# An antibody Fv against a colicin/pyocin immunity protein

The starting design is an antibody Fv modelled across an acidic face of its target, a colicin/pyocin immunity protein from Actinomycetes. All structures and effects described here come from computation, not experiment.

Target: MGAVQLSRTEAVALVQRIMDADYATEDEADGWLDRLDRALACPSGHVCDLIYWPPERELSADEVVEQAWAYRPIAL

Starting design: VH: QVQLVQSGAEVKKPGASVKVSCKASGYIYTNYFMHWVRQAPGQGLEWMGETMSNSGKATYNEKFKGKATMTRDTSTSTAYMELSSLRSEDTAVYYCTIREKYKTPDDYWGQGTLVTVSS VL: DIVMTQTPLSLSVTPGQPASISCRSSQSVLSSRGNIHLEWYLQKPGQSPKLLIYKASNRASGVPDRFSGSGSGTGFTLKISRVEAEDVGVYYCFQTYQKPYTFGGGTKLEIK

This is the structural model for those sequences.
């Protein structure tokens, strides 16, 4: 099982670290963004877009995770 | 169409503080980093730190920790940088600058604020 | 800290002649996603800096095609194929790979 798992609380905390620029290198930030996209079942780059290119207004870290969670494909 | 307008030049004595403002006008649909860059007379550029547009949290170049405090006021679209305990070597032009992250890196620069520290 | 070393410190160029400016980083500025976090800025006399090149080789909006950037890893070059009078100023390389972000020492371009 290679799936990346994050609780909602852990995902919010990681988004907040990205928003606070609480990273030393771009590789660290890129790794967290990739991990978030996978854990939230989002297309590559989706969490990055919500953080830096929100469609209408700035989002809190919780709102980023909530909107990323709502994007997830609906299982049939 | 984004403009950054900085506060005017300041002359200060050693030991004083100064607060430089940087007001953004125009519309930016994306989140961005506001950077502060200094240039001592006749010298090169030096990155001081940044604030995130979304959280307002600051990350400092270690060289300026304790010297600089970077804040923002979202209601006025204004960023601030305060320099404390001024010394003559703090004499420089201080720039604010914005870059859009990851997609279309346009840059916007303030006109610079000269801070002169002299006894 | 990543040290950015520019050479030469200054250039004096006859209009219409090429110019080349080098920048070397003390460590790689290439991310695992393949992005090169190296930029070039021009500061014309009396002006704020302005972005010329991003990701080592991409021209910013409005930058003439006589400007080109190249390099990867730790070695980077800015070339001006035919220098014009408006190109006078100080050129800086800048890395945004690792905090603190750092500029090169600058290269002054003058016209002979």
């Amino acid at each position: 099982m290679g799936a990346v798992q994050l609780s909602r609380t852990e995902a919010v905390a990681l988004v907040q670290r990205i928003m606070d620029a609480d990273y030393a290198t771009e590789d660290e930030a890129d790794g967290w963004l990739d991990r978030l996209d996978r854990a939230l079942a989002c297309p590559s780059g989706h969490v990055c877009d919500l953080i830096y290119w929100p469609p209408e207004r700035e989002l809190s870290a919780d709102e980023v995770v909530e909107q990323a969670w709502a994007y997830r494909p609906i299982a049939l | 169409q984004v403009q950054l307008v900085q506060s005017g030049a300041e002359v200060k004595k050693p030991g004083a503080s100064v607060k430089v403002s940087c007001k953004a006008s125009g519309y930016i649909y994306t989140n961005y980093f506001m950077h502060w860059v200094r240039q001592a007379p006749g010298q090169g550029l030096e990155w001081m730190g940044e604030t995130m547009s979304n959280s307002g949290k600051a990350t400092y170049n270690e060289k300026f920790k304790g010297k600089a405090t970077m804040t923002r006021d979202t209601s006025t679209s204004t960023a601030y940088m305060e320099l404390s305990s001024l010394r003559s070597e703090d004499t420089a032009v201080y720039y604010c600058t914005i870059r859009e992250k990851y997609k279309t890196p346009d840059d916007y620069w303030g006109q610079g604020t000269l801070v002169t520290v002299s006894s | 800290d990543i040290v950015m070393t520019q050479t030469p410190l200054s250039l004096s160029v006859t209009p219409g002649q090429p110019a080349s400016i080098s920048c070397r980083s003390s460590q790689s500025v290439l991310s695992s996603r393949g992005n090169i976090h190296l930029e070039w800025y021009l500061q014309k006399p009396g002006q704020s800096p302005k972005l010329l090149i991003y990701k080592a080789s991409n021209r910013a909006s409005g930058v003439p095609d006589r400007f080109s950037g190249s390099g990867s890893g730790t070695g980077f070059t800015l070339k001006i194929s035919r220098v014009e009078a408006e190109d006078v100023g100080v050129y800086y390389c800048f890395q945004t790979y690792q905090k603190p972000y750092t500029f090169g020492g600058g290269t002054k371009l003058e016209i002979k």

H: and L: mark the binder's heavy and light chains, and residues without a prefix belong to the target. Numbering is sequential along each chain, not by an antibody scheme.

The heavy chain covers Met19 to Ala21 and the region around Tyr52 and Trp53, with CDR-H3 also reaching Glu26. The light chain's CDR-L3 follows the target from Ala21 to Asp27, and CDR-L1 meets the helix carrying Asp30 and Asp34. Each trial mutates the working design, the best so far, and is compared with it.

Trial 1. Mutating H:tyrosine 29 to serine and H:lysine 103 to tyrosine leaves the predicted hold on the target tighter. In CDR-H3, H:Tyr103 gives up the lysine's salt bridge to Asp49 but still rests against Trp53, plausibly a good partner for an aromatic ring. Position H:29, in CDR-H1, is peripheral, grazing Pro54 before and Trp53 after. L:Arg33 also gains a hydrogen bond to the Asp30 backbone. Neither mutation can be credited alone, and both are carried forward.

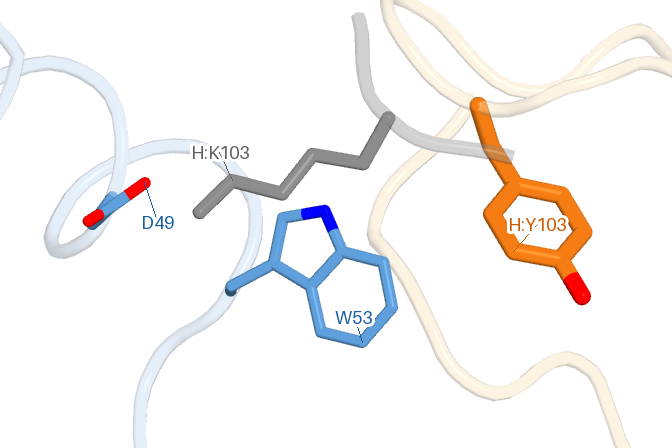
H:lysine 103 to tyrosine beside Asp49 and Trp53, with the old side chain gray, the new one orange and target residues blue. The close-ups each come from a single predicted structure, whose polar contacts are dashed; the text counts only contacts that most of the models share.

Trial 2. The L:tyrosine 97 to histidine variant is predicted to bind far worse. In CDR-L3, the tyrosine lies along Thr25, Glu26 and Asp27, pairs its backbone with that of Glu26 and hydrogen-bonds to Asp27. The variant has no reliable pose, but the smaller, more polar ring probably covers this stretch less well.

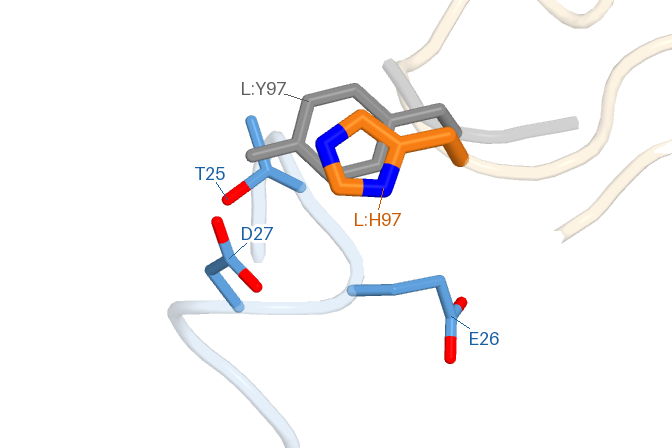
L:tyrosine 97 to histidine, with Thr25, Glu26 and Asp27.

Trial 3. With H:asparagine 54 to aspartate and H:serine 55 to threonine, the Fv is expected to bind much worse than the working design. In CDR-H2, H:Asn54 sits against Glu58, while H:Ser55 touches Met19 and hydrogen-bonds to Asp20. The variant cannot be placed with confidence. A new negative charge beside Glu58 could be repelled, though this trial does not separate the two mutations.

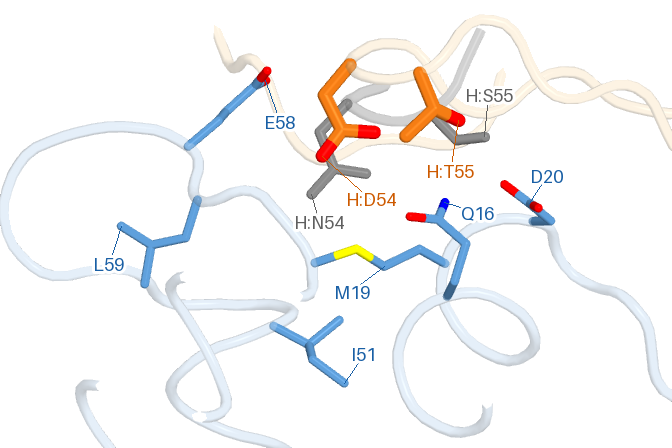
H:asparagine 54 to aspartate and H:serine 55 to threonine, laid onto the earlier pose near Met19, Asp20 and Glu58.

Trial 4. Changing H:methionine 52 to lysine loosens the modelled hold. The CDR-H2 methionine packs against Met19 and Tyr52, whereas the lysine only hydrogen-bonds to the Met19 backbone. H:Thr59 loses its backbone partners at Asp20 and Ala21, and gains elsewhere, including a salt bridge from H:Lys57 to Asp22, do not compensate. This spot seems to prefer a nonpolar side chain.

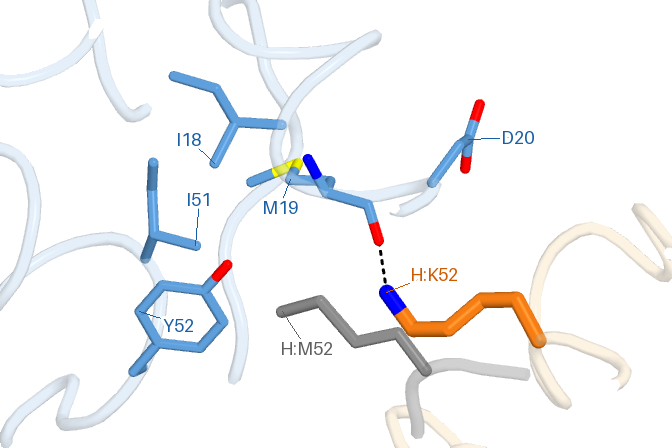
H:methionine 52 to lysine, with Met19, Asp20 and Tyr52.

Trial 5. Per the model, L:tyrosine 97 to serine probably impairs recognition of the target severely. No dependable pose emerges. Serine keeps a hydroxyl but holds it close to the backbone, so it is unlikely to replace the ring's reach across Thr25 to Asp27.

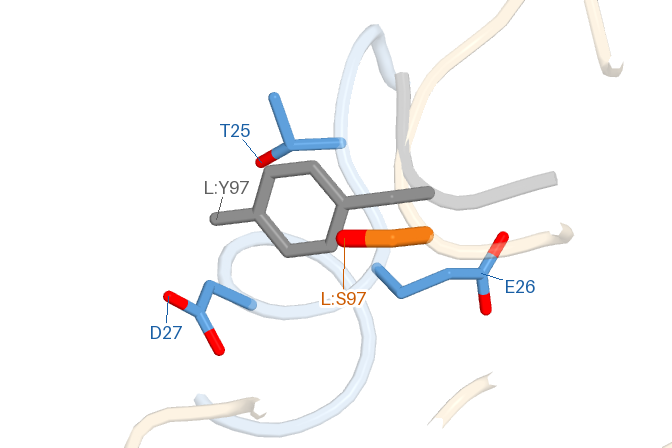
L:tyrosine 97 to serine, with Thr25, Glu26 and Asp27.

Trial 6. Together, H:phenylalanine 33 to leucine and L:tyrosine 97 to lysine leave the Fv a much weaker predicted binder. The pair removes one ring from Ala21, in CDR-H1, and another from Thr25 to Asp27, and the model settles on no convincing arrangement. Lysine might seem suited to Glu26 and Asp27, but its charge does not rescue this combination.

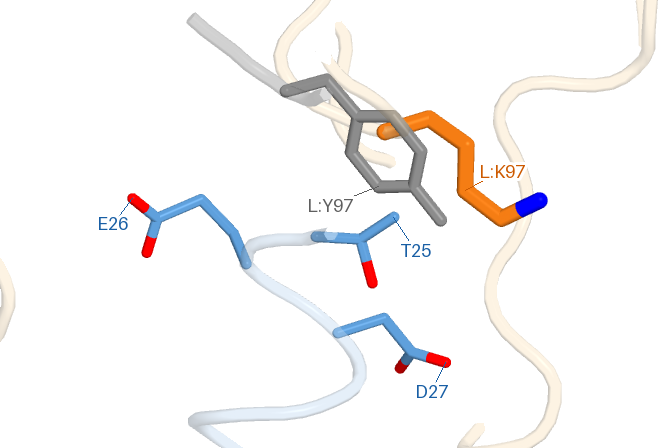
L:tyrosine 97 to lysine, with Thr25, Glu26 and Asp27.

Trial 7. Mutating L:serine 31 to aspartate and L:arginine 33 to tyrosine leaves the computed hold far looser. In the working design's CDR-L1, the arginine forms salt bridges with Asp30 and Asp34, and the serine sits just off Asp27 and Asp30. The variant's position is uncertain. Removing a positive charge and adding a negative one could each disfavor this acidic helix.

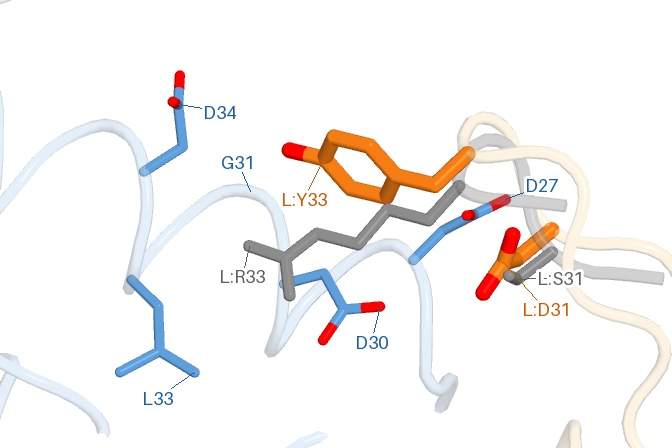
L:serine 31 to aspartate and L:arginine 33 to tyrosine, facing Asp27, Asp30 and Asp34.

Trial 8. The L:tyrosine 97 to tryptophan variant is judged far worse in predicted binding. It too lacks a trustworthy pose. Aromatic character alone appears insufficient: the bulkier ring has no hydroxyl and may not fit where tyrosine lies.

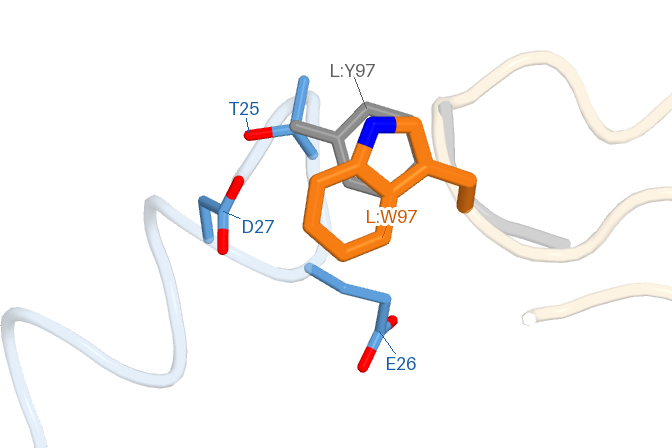
L:tyrosine 97 to tryptophan, laid onto the earlier pose at Thr25, Glu26 and Asp27.

Trial 9. With H:asparagine 31 to glycine, the Fv is expected to bind about as well as the working design. This CDR-H1 position loses a hydrogen bond to the Ile51 backbone and its packing against Tyr52, but keeps its backbone pairing with Tyr52. The side chain therefore seems to add little in this pose. The mutation is not adopted.

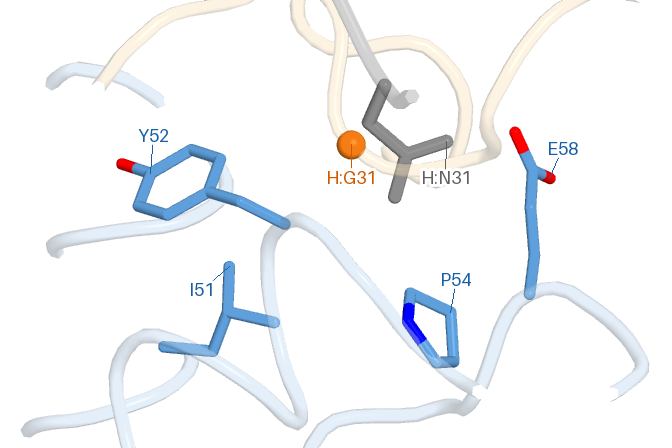
H:asparagine 31 to glycine, with Ile51, Tyr52, Pro54 and Glu58.

Trial 10. Changing H:serine 55 to threonine and H:tyrosine 102 to lysine tightens the predicted hold. In CDR-H3, the tyrosine lies against Cys48 and Tyr52. The lysine keeps the Tyr52 contact and adds a salt bridge to Glu26 and a hydrogen bond to Tyr23, a plausible use of its long stem and charged tip. H:Thr55 only brushes Asp20, losing the serine's hydrogen bond.

The pose also shifts: H:Ser29 and H:Asn31 now hydrogen-bond to Glu58, while H:Met52 leaves Tyr52. The contacts point toward the lysine, but it is not tested alone. Threonine's tolerance here casts more suspicion on the aspartate in trial 3. Both mutations join the working design.

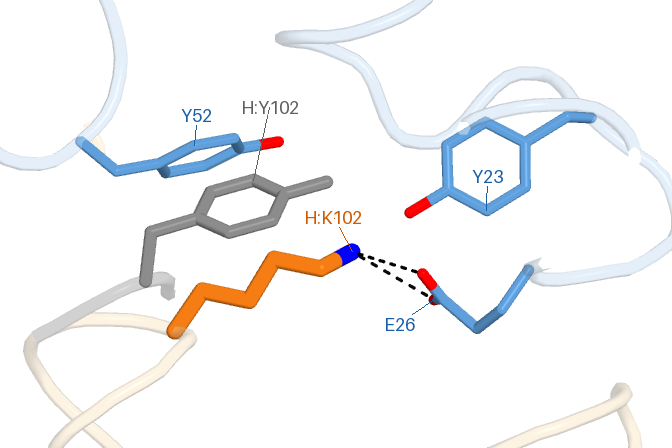
H:tyrosine 102 to lysine among Tyr23, Glu26 and Tyr52, with the old binder laid onto the new pose.

Trial 11. Per the model, L:histidine 37 to asparagine probably harms recognition greatly. Both side chains pack against Glu26 from CDR-L1, so the local contacts do not explain the drop. Farther away, H:Tyr103 loses Cys48 and Tyr52, and L:Ser32 loses a backbone hydrogen bond to Asp30. The histidine may help seat the surrounding loops.

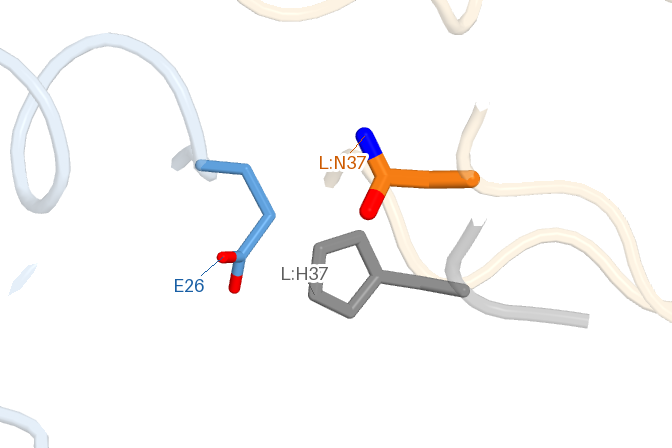
L:histidine 37 to asparagine, next to Glu26.

Trial 12. H:phenylalanine 33 to tyrosine with L:serine 32 to glycine makes a far weaker binder in the prediction. The tyrosine gains a hydrogen bond to the Met19 backbone, and its packing moves from Asp20 and Ala21 to Met19 and Ala21. The glycine keeps a backbone bond to Asp27 but loses the side-chain bond there and the backbone bond to Asp30. H:Ser29 and H:Asn31 also lose their bonds to Glu58. Either mutation could be responsible.

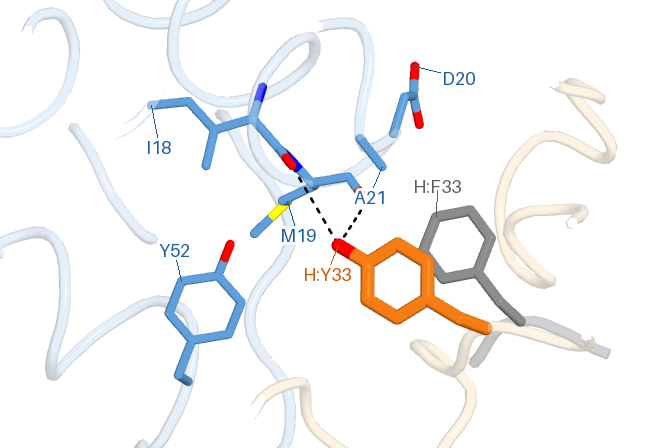
H:phenylalanine 33 to tyrosine, with Met19, Asp20, Ala21 and Tyr52.

Trial 13. Mutating H:phenylalanine 33 to serine and L:tyrosine 97 to valine leaves the modelled hold looser. The serine makes no lasting contact where the ring covered Asp20 and Ala21. The valine retains packing and backbone pairing with Glu26 but no longer touches Thr25 or Asp27. New backbone contacts by L:Lys99 apparently cannot offset the lost coverage. The decline is milder than in the other L:97 trials, but the working design has since changed.

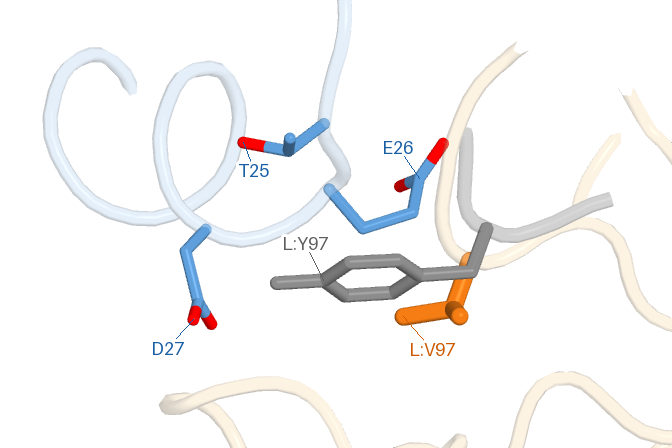
L:tyrosine 97 to valine, with Thr25, Glu26 and Asp27.

Trial 14. The L:lysine 99 to leucine variant comes out far worse in computed binding. The CDR-L3 lysine hydrogen-bonds to the Ala21 backbone, and without it no credible pose is found. Leucine's side chain cannot donate that bond, and it also removes positive charge near an acidic surface.

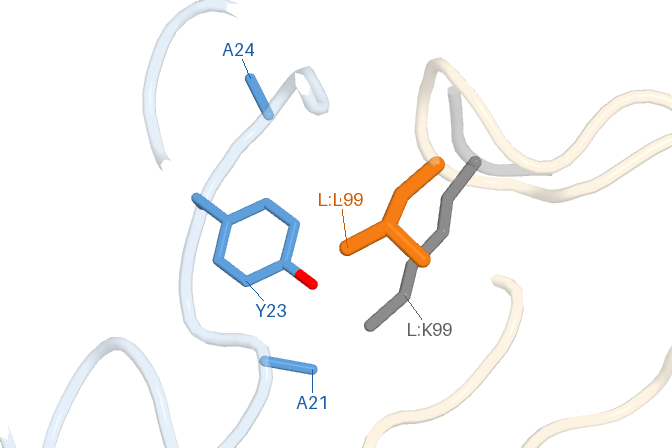
L:lysine 99 to leucine, with Ala21, Tyr23 and Ala24.

Trial 15. With H:lysine 57 to glycine and H:threonine 104 to serine, the Fv is predicted to bind much worse than the working design. The CDR-H2 lysine forms a salt bridge with Asp22, whereas glycine merely skims Asp20. In CDR-H3, a light touch on Trp53 disappears. The pose shifts, and H:Tyr103 leaves Cys48 and Tyr52. Lost side-chain bulk may be the cause, but the two effects cannot be separated.

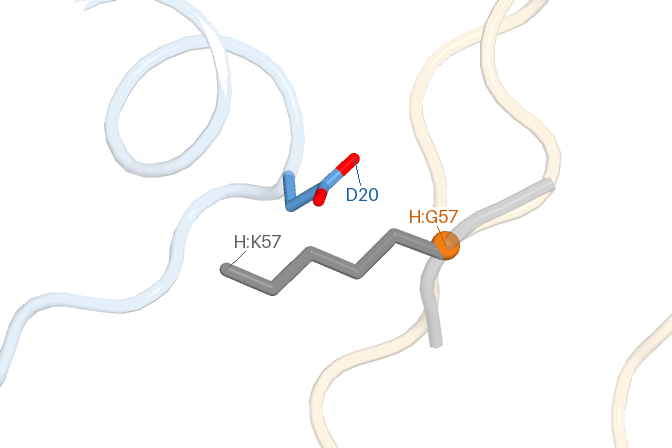
H:lysine 57 to glycine near Asp20, with the old binder laid onto the new pose.

Trial 16. Changing H:lysine 57 to phenylalanine makes the predicted hold tighter. The Asp22 salt bridge gives way to a ring packed against both Asp20 and Asp22. Nearby, H:Thr55 now packs against and hydrogen-bonds to Asp20. L:Lys99 gains backbone pairing with Ala24, while L:Ser32 loses its bond to Asp30. Covering this loop seems to matter more than matching its charge. The mutation is kept.

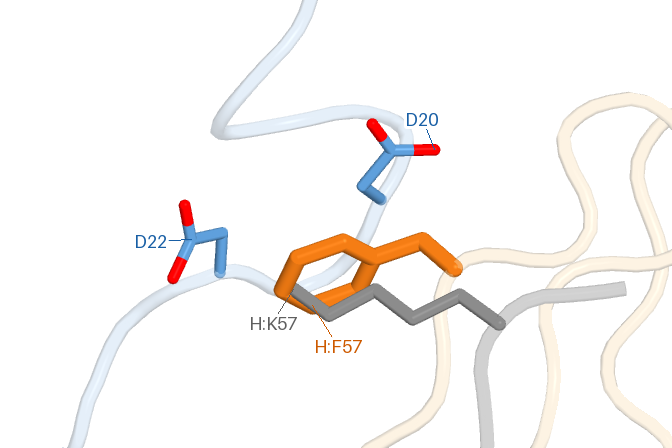
H:lysine 57 to phenylalanine, with Asp20 and Asp22.

The best design overall is that of trial 16, carrying H:Ser29, H:Thr55, H:Phe57, H:Lys102 and H:Tyr103 with the original light chain. It is predicted to bind far better than the start, with moderate confidence in the modelled interface.

Final design: VH: QVQLVQSGAEVKKPGASVKVSCKASGYISTNYFMHWVRQAPGQGLEWMGETMSNTGFATYNEKFKGKATMTRDTSTSTAYMELSSLRSEDTAVYYCTIREKKYTPDDYWGQGTLVTVSS VL: DIVMTQTPLSLSVTPGQPASISCRSSQSVLSSRGNIHLEWYLQKPGQSPKLLIYKASNRASGVPDRFSGSGSGTGFTLKISRVEAEDVGVYYCFQTYQKPYTFGGGTKLEIK

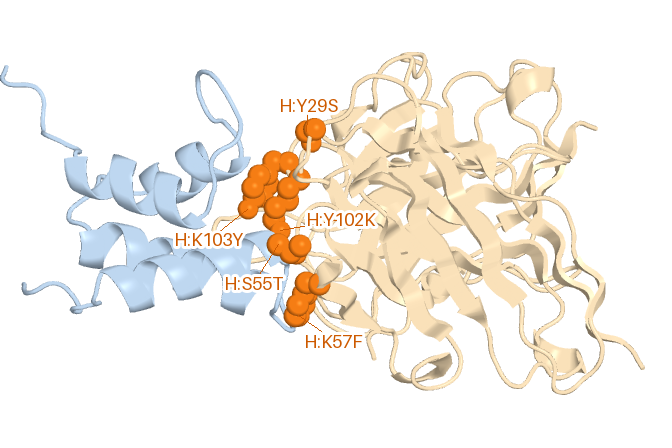
The final complex, with the target pale blue, the binder pale orange and side chains that differ from the start as orange spheres.

Against this target, the predictions favor a light chain that keeps its fit to the stretch from Ala21 to Asp37. Single mutations support tyrosine at L:97 across Thr25 to Asp27, histidine at L:37 against Glu26, and lysine at L:99 donating to the Ala21 backbone. Paired mutations suggest, less firmly, keeping L:Ser32 at Asp27 and L:Arg33 facing the acidic helix, where it finally bridges to Asp34 and Asp37.

On the heavy chain, the predictions favor nonpolar cover over Asp20 to Asp22, from H:Met52, H:Phe57 and probably H:Phe33. H:Lys102 reaching Glu26 and H:Tyr103 by Tyr52 belong to favored pairs, and CDR-H1 supplies hydrogen bonds to Glu58. They disfavor replacing L:Tyr97, shrinking the side chains over the Asp20 loop and, on paired evidence, adding aspartate beside the target's carboxylates. Despite the acidic surface, positive charge is favored only in particular places: lysine does worse than methionine at H:52 and worse than phenylalanine at H:57.